# A minibinder against a SocA-like Panacea domain

A phenylalanine in a loop of the target lies among side chains from two helices of an 89-residue minibinder. The target is an antitoxin SocA-like Panacea domain-containing protein from Actinomycetes, possibly one domain of it.

Target sequence: MTTIFNVASYILDITGTITTMKLQKLAYYSQAYSLATTGYPLFNEDFQAWRNGPVCPELFAMHRGKFLIRKGEIVLPNTEKLNKDSLTDSQMLIVKKVCEKFAEYSGSDLSARTHREDPWKNAYDVTDGSAICVQKITKTSLKEYYSAHNLLQ

Starting binder: MIPDVRWSDLSEEEREELVEILARELAEEVLDYISEVNPEMSPEEAEEIAYRQVKEVFEASPEEEEALRRLFRRPFRRFLRRLLRRRRR

Computed backbone of the complex, before any changes:
């Protein structure tokens, strides 16, 4: 098992520069695809249901203030270092397949896609005219939904 | 079909136009996302930040320019078609 930071860094190696929203959604779908196809997560960090789709707060802290993010711009605090060797070949293939599937999608396209899918919909809690309540999108909900709705087909 | 017009081939005015178009797209994509954690950011501030970040990426390298072309394929193609019509005289 790796971290979302190592996965995000690997995503950027594949995609080059993308929007920070697209990075979040590619990390989300990589985790979903891993859970659906292998039964195991890529990383422990969880996504929350935000208004514009799933967001991992730990990853958000690493790109705070950026609209675009480039290869090499994931920097961990306190001299911690990324370990890209923590991904196995099969985990790298999972991430590659997700990035390939969504290569032509914008962050907005992916956000709209997540709004139609049960994991986000069931976690997102909105009352009329009030602030949203942020809830975790569980690994169980990802595994159940994306096993039944093949992401790459 | 559309000639490969690079950043280096554009006039200063053409570069400004391209960056403004892409910055507006970028700001629209991220404004609501960013505003959840920074609710005081106006659309004008988002466009200004987007403008600087897009311009910086174009100026960094040919690889970064190509990444922007992929990321903003449609608005980039629209810009190029408009540019080529204007240069046709």

All structures and binding outcomes here are computational predictions, plausible estimates rather than measured results. Every mutation is in the binder, and each mutant is built on the running best and compared with it.

## Helix 1 and its neighbors

The mutation p.Leu26Glu replaces a helix 1 leucine that rests against the target's Phe67 and Leu68. Our model estimates that it greatly diminishes binding. The glutamate reaches target Thr19 and Phe67 but leaves Leu68, and the binder's Glu29 loses Thr19. A charge is probably costly on this hydrophobic patch.

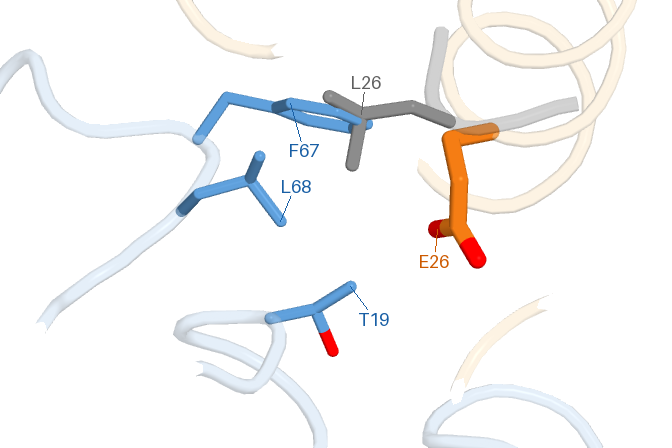
Close-up of p.Leu26Glu with target Thr19, Phe67 and Leu68, showing the old side chain in gray, the new one in orange and the target in blue. The close-ups each come from a single predicted structure, whose polar contacts are dashed; the text follows the consensus of the predictions, so the two can differ.

One turn along, p.Val30Trp enlarges a residue that also touches target Phe67. In the modelled complex, this is an affinity-reducing change. Tryptophan keeps Phe67 and adds target Lys66, so lost contact does not explain the result. Its broad, rigid ring may fit poorly.

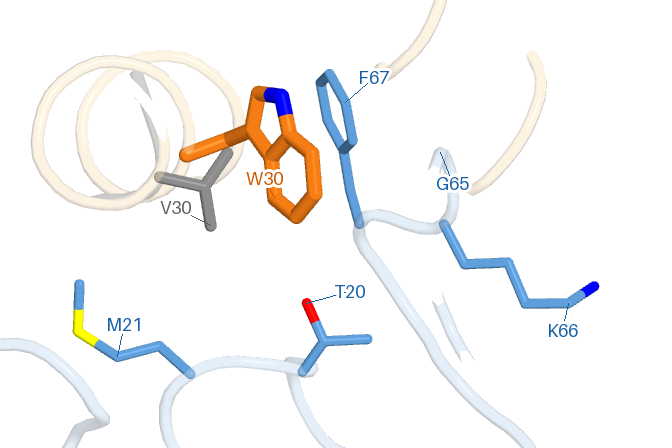
The p.Val30Trp mutation beside target Met21, Lys66 and Phe67.

The next mutant combines p.Tyr33Gln and p.Arg70Ile. Tyr33 lies against target Met21, Val55, Phe60 and His63, hydrogen-bonding to the histidine, while the binder's Arg70, in helix 3, bonds to the backbone of target Thr15. The predicted call is much weaker binding. Glutamine retains only Met21, and isoleucine merely grazes target Ala103. Either the lost ring packing or the lost backbone bond could be responsible.

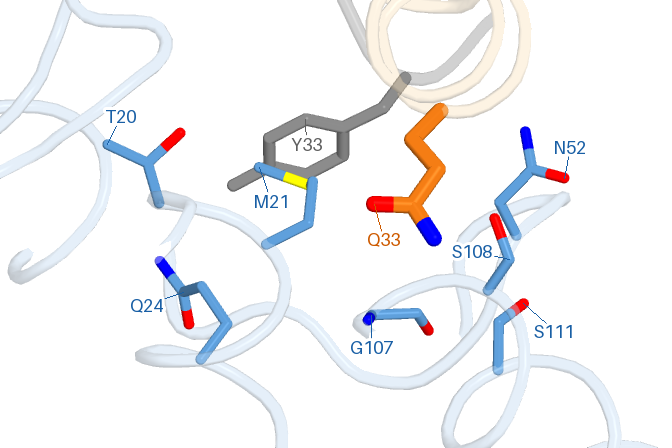
The p.Tyr33Gln mutation with target Met21, Gln24 and Asn52.

In helix 2, p.Ala50Ser adds a hydroxyl to an alanine that meets target Phe67. According to the structural model, binding is essentially unaffected. Serine only brushes the ring, suggesting that this small contact contributes little. The mutation is not kept.

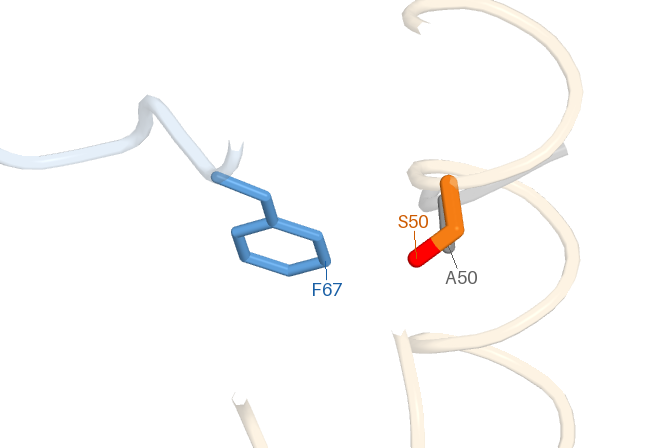
The p.Ala50Ser mutation next to target Phe67.

The mutation p.Arg70Pro replaces the helix 3 arginine that bonds to the backbone of target Thr15. Our model estimates a large loss of binding. Proline makes only glancing contact with target Ala103 and Glu104, and the binder's Glu64 loses its hydrogen bond to target Thr17. Like isoleucine, proline cannot supply arginine's bond, and it may also distort the helix.

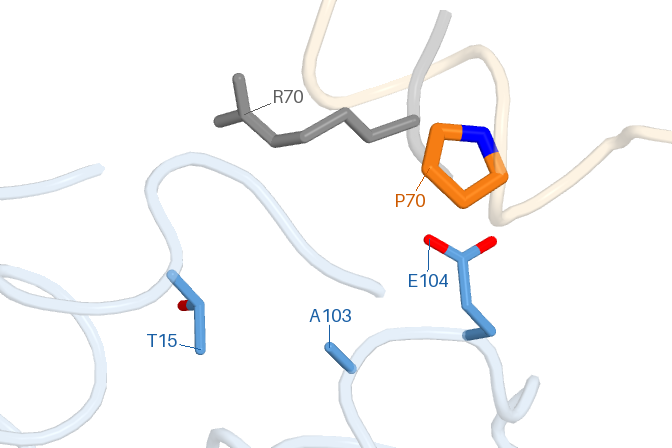
The p.Arg70Pro mutation with target Thr15, Ala103 and Glu104.

Back in helix 1, p.Val30Met lengthens the valine that touches target Phe67. In the modelled complex, this is an affinity-enhancing change, and the mutant becomes the running best. Methionine spans target Thr19, Met21 and Phe67. Nearby, the binder's Glu29 trades target Thr19 for hydrogen bonds to Ser108, and its Ser35 bonds to target Arg51. A slender, flexible chain probably fills space that valine leaves empty and tryptophan fits badly.

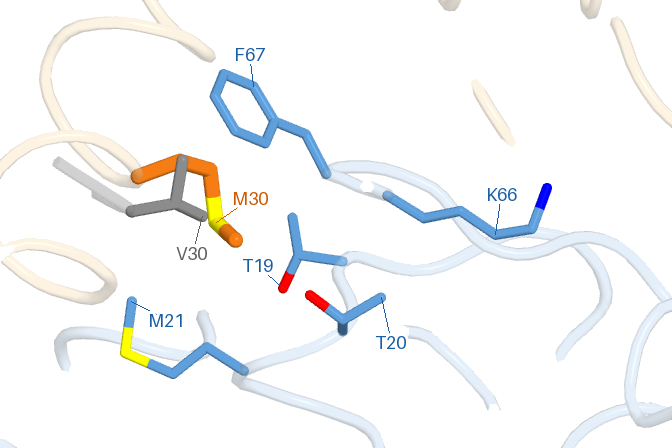
The p.Val30Met mutation among target Thr19, Met21 and Phe67.

The mutation p.Tyr33Phe removes the hydroxyl from a ring that now contacts target Met21, Asn52 and Val55. The predicted call is no appreciable change, so tyrosine stays. Phenylalanine sits against target Met21, Val55 and Phe60, which suggests that the hydroxyl is dispensable.

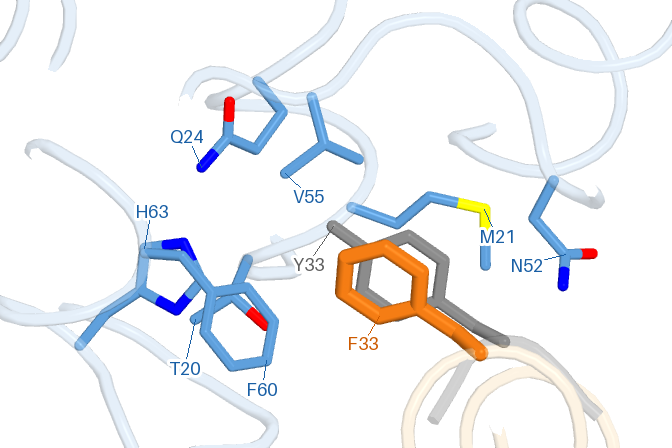
The p.Tyr33Phe mutation with target Met21, Asn52, Val55 and Phe60.

## Helix 2 along the phenylalanine loop

The binder's Gln53 touches target Lys66 and hydrogen-bonds to the backbone of Gly65, Phe67 and Leu68; p.Gln53Glu makes it acidic. According to the structural model, binding stays about the same, and the mutation is not kept. Glutamate loses the Gly65 bond, plausibly because it cannot donate a hydrogen, but holds the others and adds packing against Phe67.

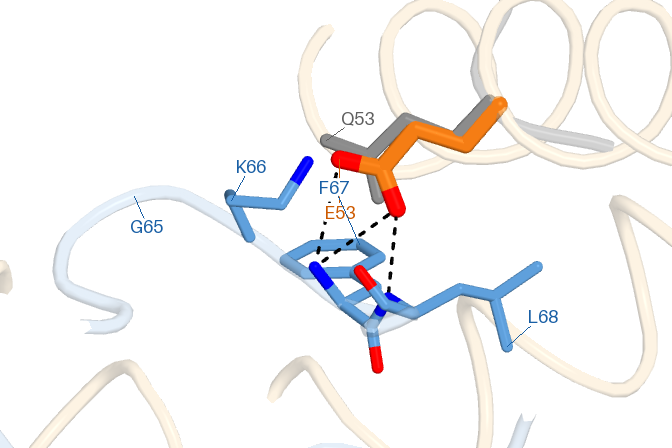
The p.Gln53Glu mutation along target Gly65, Lys66, Phe67 and Leu68.

The mutation p.Ile49Leu moves the branch point of another side chain touching target Phe67. Our model estimates no real change in binding, so isoleucine remains. Leucine meets the same ring, and the exact shape here seems unimportant.

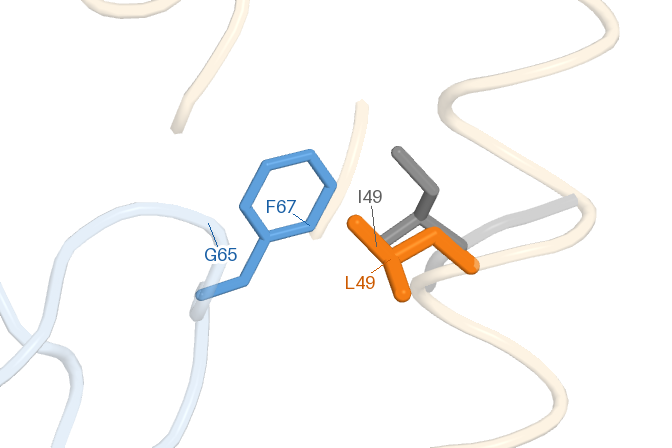
The p.Ile49Leu mutation near target Gly65 and Phe67.

## Helices 1 and 3 at the flanks of the site

One mutant pairs p.Tyr33His with p.Ala67Ile. Tyr33 contacts target Met21, Asn52 and Val55, and the binder's Ala67, in helix 3, lies against target Gly16 and Thr17. In the modelled complex, the pair reduces affinity. Histidine touches target Thr20, Met21 and Phe60 and bonds to the Met21 backbone, while isoleucine keeps only Thr17. The binder's Asp32 also loses a salt bridge to target Arg51. A more polar ring or extra bulk against the loop could be at fault, but neither is tested alone.

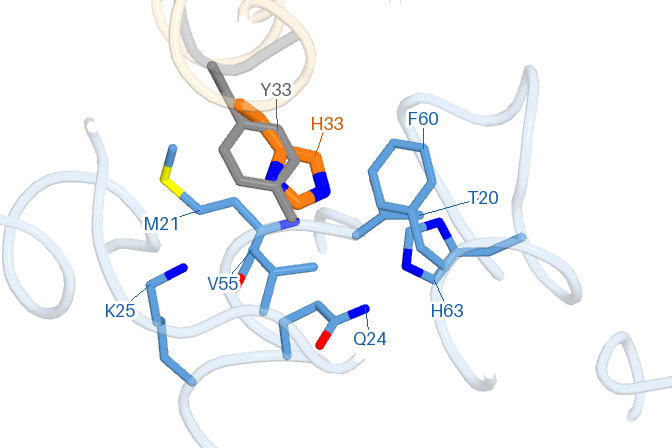
The p.Tyr33His mutation with target Thr20, Met21 and Phe60.

Another mutant pairs p.Ser35Gln with p.Ala67Ser. Ser35, in helix 1, hydrogen-bonds to target Arg51, and Ala67 rests on target Gly16 and Thr17. The predicted call is enhanced binding, and both mutations enter the running best. Gln35 scarcely reaches Arg51, whereas Ser67 preserves alanine's contacts and bonds to the Thr17 backbone. The binder's Glu36 also gains hydrogen bonds to target Asn52. A small hydroxyl plausibly suits exposed loop backbone, although the credit cannot be assigned to either mutation.

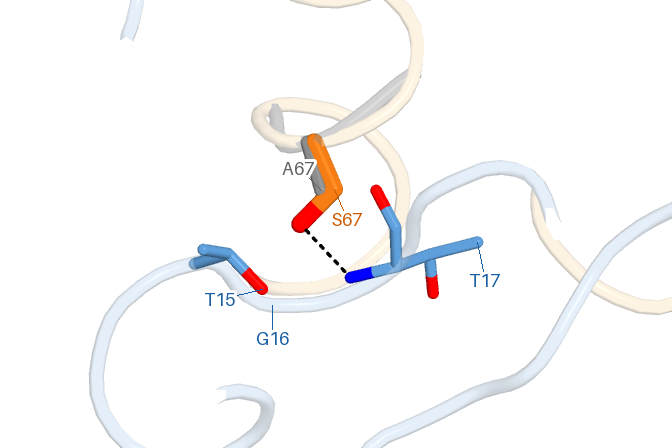
The p.Ala67Ser mutation against target Thr15, Gly16 and Thr17.

## Helix 2 and the aromatic patches

The mutation p.Ala60Leu enlarges a helix 2 alanine that just grazes the target's Arg70. According to the structural model, binding falls sharply. The mutant cannot be placed reliably on the target, so its contacts are unknown and crowding is only a guess.

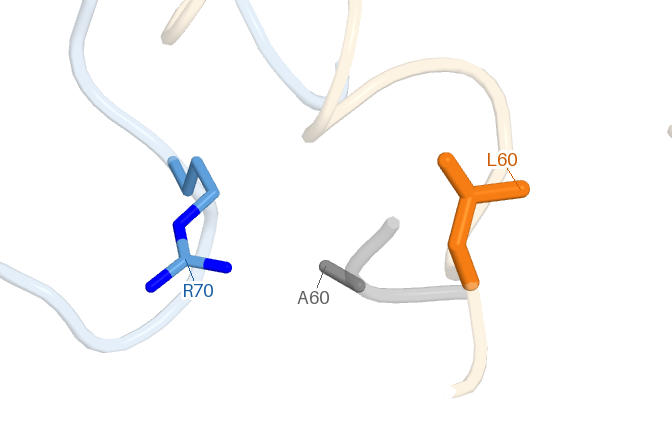
The p.Ala60Leu mutant laid onto the earlier design's pose, beside target Arg70.

On this running best, p.Ala50Ser again alters the alanine against target Phe67. Our model estimates that binding is little changed, and alanine stays. Serine once more has only slight contact with the ring, apparently at little cost.

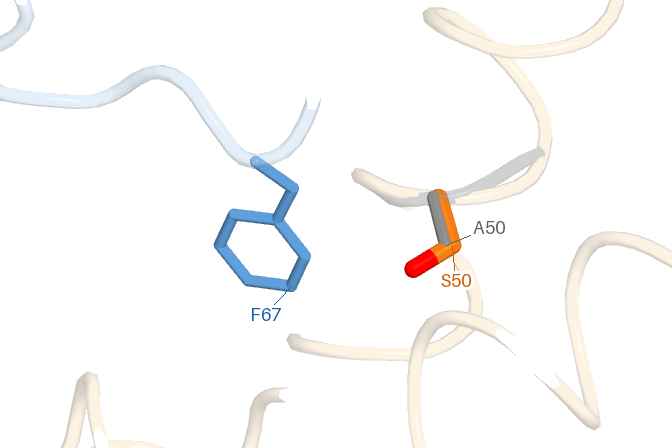
The p.Ala50Ser mutation beside target Phe67.

The next mutant joins p.Val37Asn to p.Gln53Glu. Val37, in helix 1, touches target Trp50 and Phe60, and Gln53 bonds to the backbone of the target's Phe67 loop. In the modelled complex, the pair is affinity-neutral and is not kept. Asparagine retains Phe60 but loses Trp50, and glutamate again gives up the Gly65 bond. Valine's contact with Trp50 therefore seems dispensable in this combination.

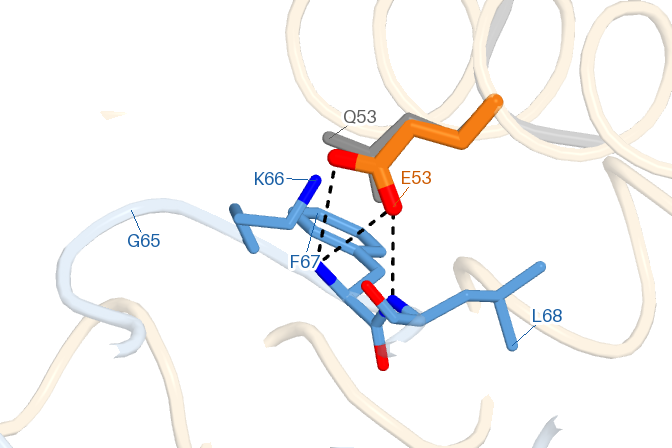
The p.Gln53Glu mutation with target Gly65, Lys66, Phe67 and Leu68.

The mutations p.Tyr33Phe and p.Ile49Arg come together. Tyr33 now contacts target Met21, Asn52 and Phe60, and Ile49 touches target Phe67. The predicted call is about equal binding, so neither is adopted. Phenylalanine keeps tyrosine's partners and adds target Val55. Arginine still meets Phe67, perhaps using its hydrocarbon stem while its charge stays exposed.

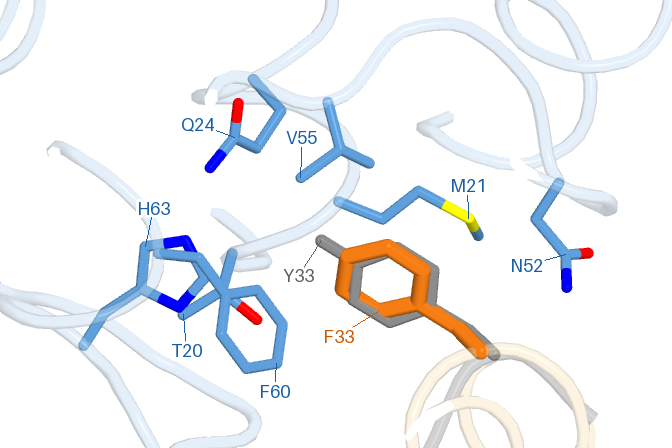
The p.Tyr33Phe mutation among target Met21, Asn52, Val55 and Phe60.

## The loop after helix 1 and the central contacts

The mutation p.Asn38Glu changes a loop residue with no lasting target contact. According to the structural model, binding is essentially unaffected, and asparagine is retained. Glutamate finds no steady partner either, which probably explains the result.

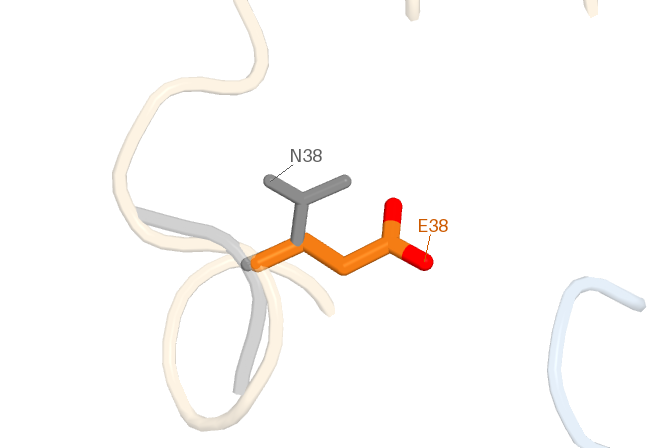
The p.Asn38Glu mutation, with no target residue close enough to draw.

Alone on this running best, p.Tyr33Phe alters the ring lying against target Met21, Asn52 and Phe60. Our model estimates no meaningful change in binding, and tyrosine stays. The ring adds target Val55, while the binder's Glu29 loses a hydrogen bond to target Ser108. Again, the hydroxyl appears optional.

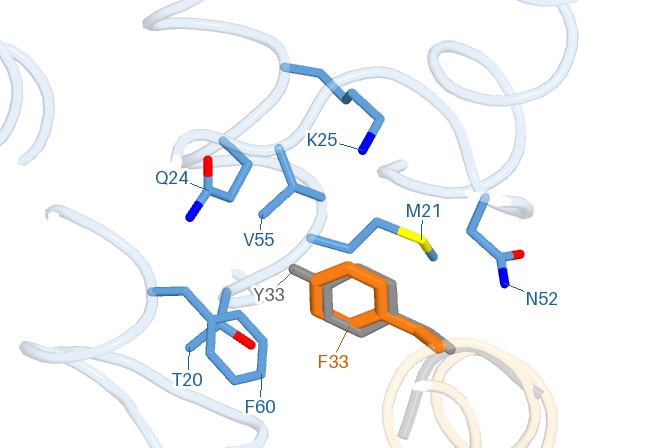
The p.Tyr33Phe mutation surrounded by target Met21, Asn52, Val55 and Phe60.

Also alone, p.Gln53Glu replaces the glutamine bonded to the backbone of target Gly65, Phe67 and Leu68. In the modelled complex, it is an affinity-neutral change and is not kept. The bonds to Phe67 and Leu68 survive, and these, with the added ring contact, presumably suffice.

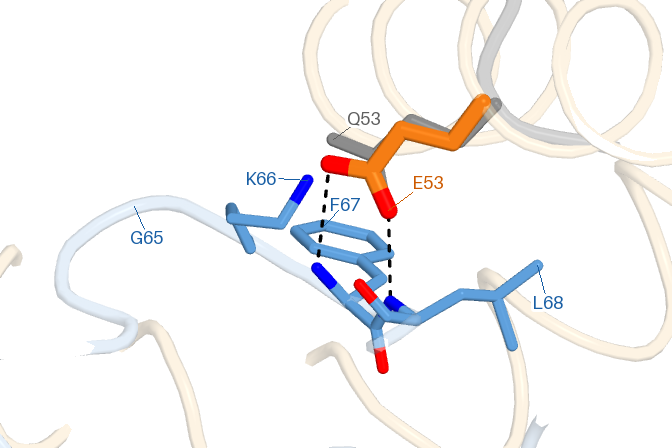
The p.Gln53Glu mutation beside target Gly65, Lys66, Phe67 and Leu68.

## The whole interface

The best design overall carries p.Val30Met, p.Ser35Gln and p.Ala67Ser. It is predicted to bind better than the starting binder, and its interface is modelled with confidence.

Final binder: MIPDVRWSDLSEEEREELVEILARELAEEMLDYIQEVNPEMSPEEAEEIAYRQVKEVFEASPEEEESLRRLFRRPFRRFLRRLLRRRRR

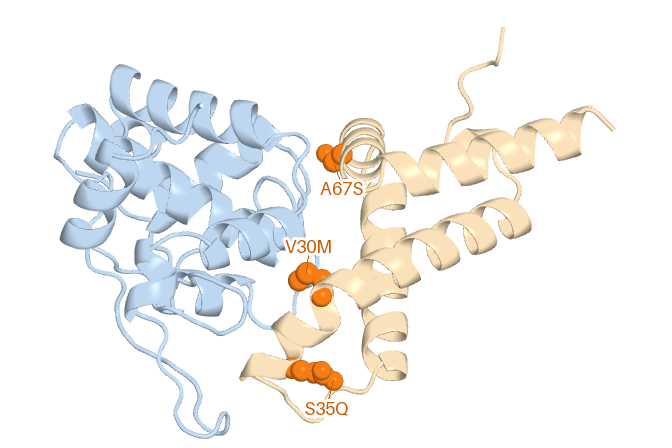
The final complex, with the target pale blue, the binder pale orange and the side chains that differ from the start as orange spheres.

The predictions favor a hydrophobic cradle for target Phe67, formed by binder positions 26, 30, 34, 46, 49 and 50. Position 26 prefers leucine to glutamate, and position 30 prefers flexible methionine to valine or tryptophan, whereas 49 and 50 tolerate the substitutions tried. At position 33, tyrosine or phenylalanine suits the surface around target Met21 and Phe60.

Around this core, the predictions favor polar side chains that meet the target's backbone: glutamine or glutamate at 53 for the Phe67 loop, arginine at 70 for Thr15, and possibly serine at 67 for Thr17. The binder's Asp32 and Glu36 engage target Arg51 and Asn52, though neither is tested by mutation. The clearest changes to avoid are glutamate at 26, tryptophan at 30, leucine at 60 and proline at 70. Glutamine or histidine at 33 and isoleucine at 67 or 70 are also suspect, but appear only in double mutants.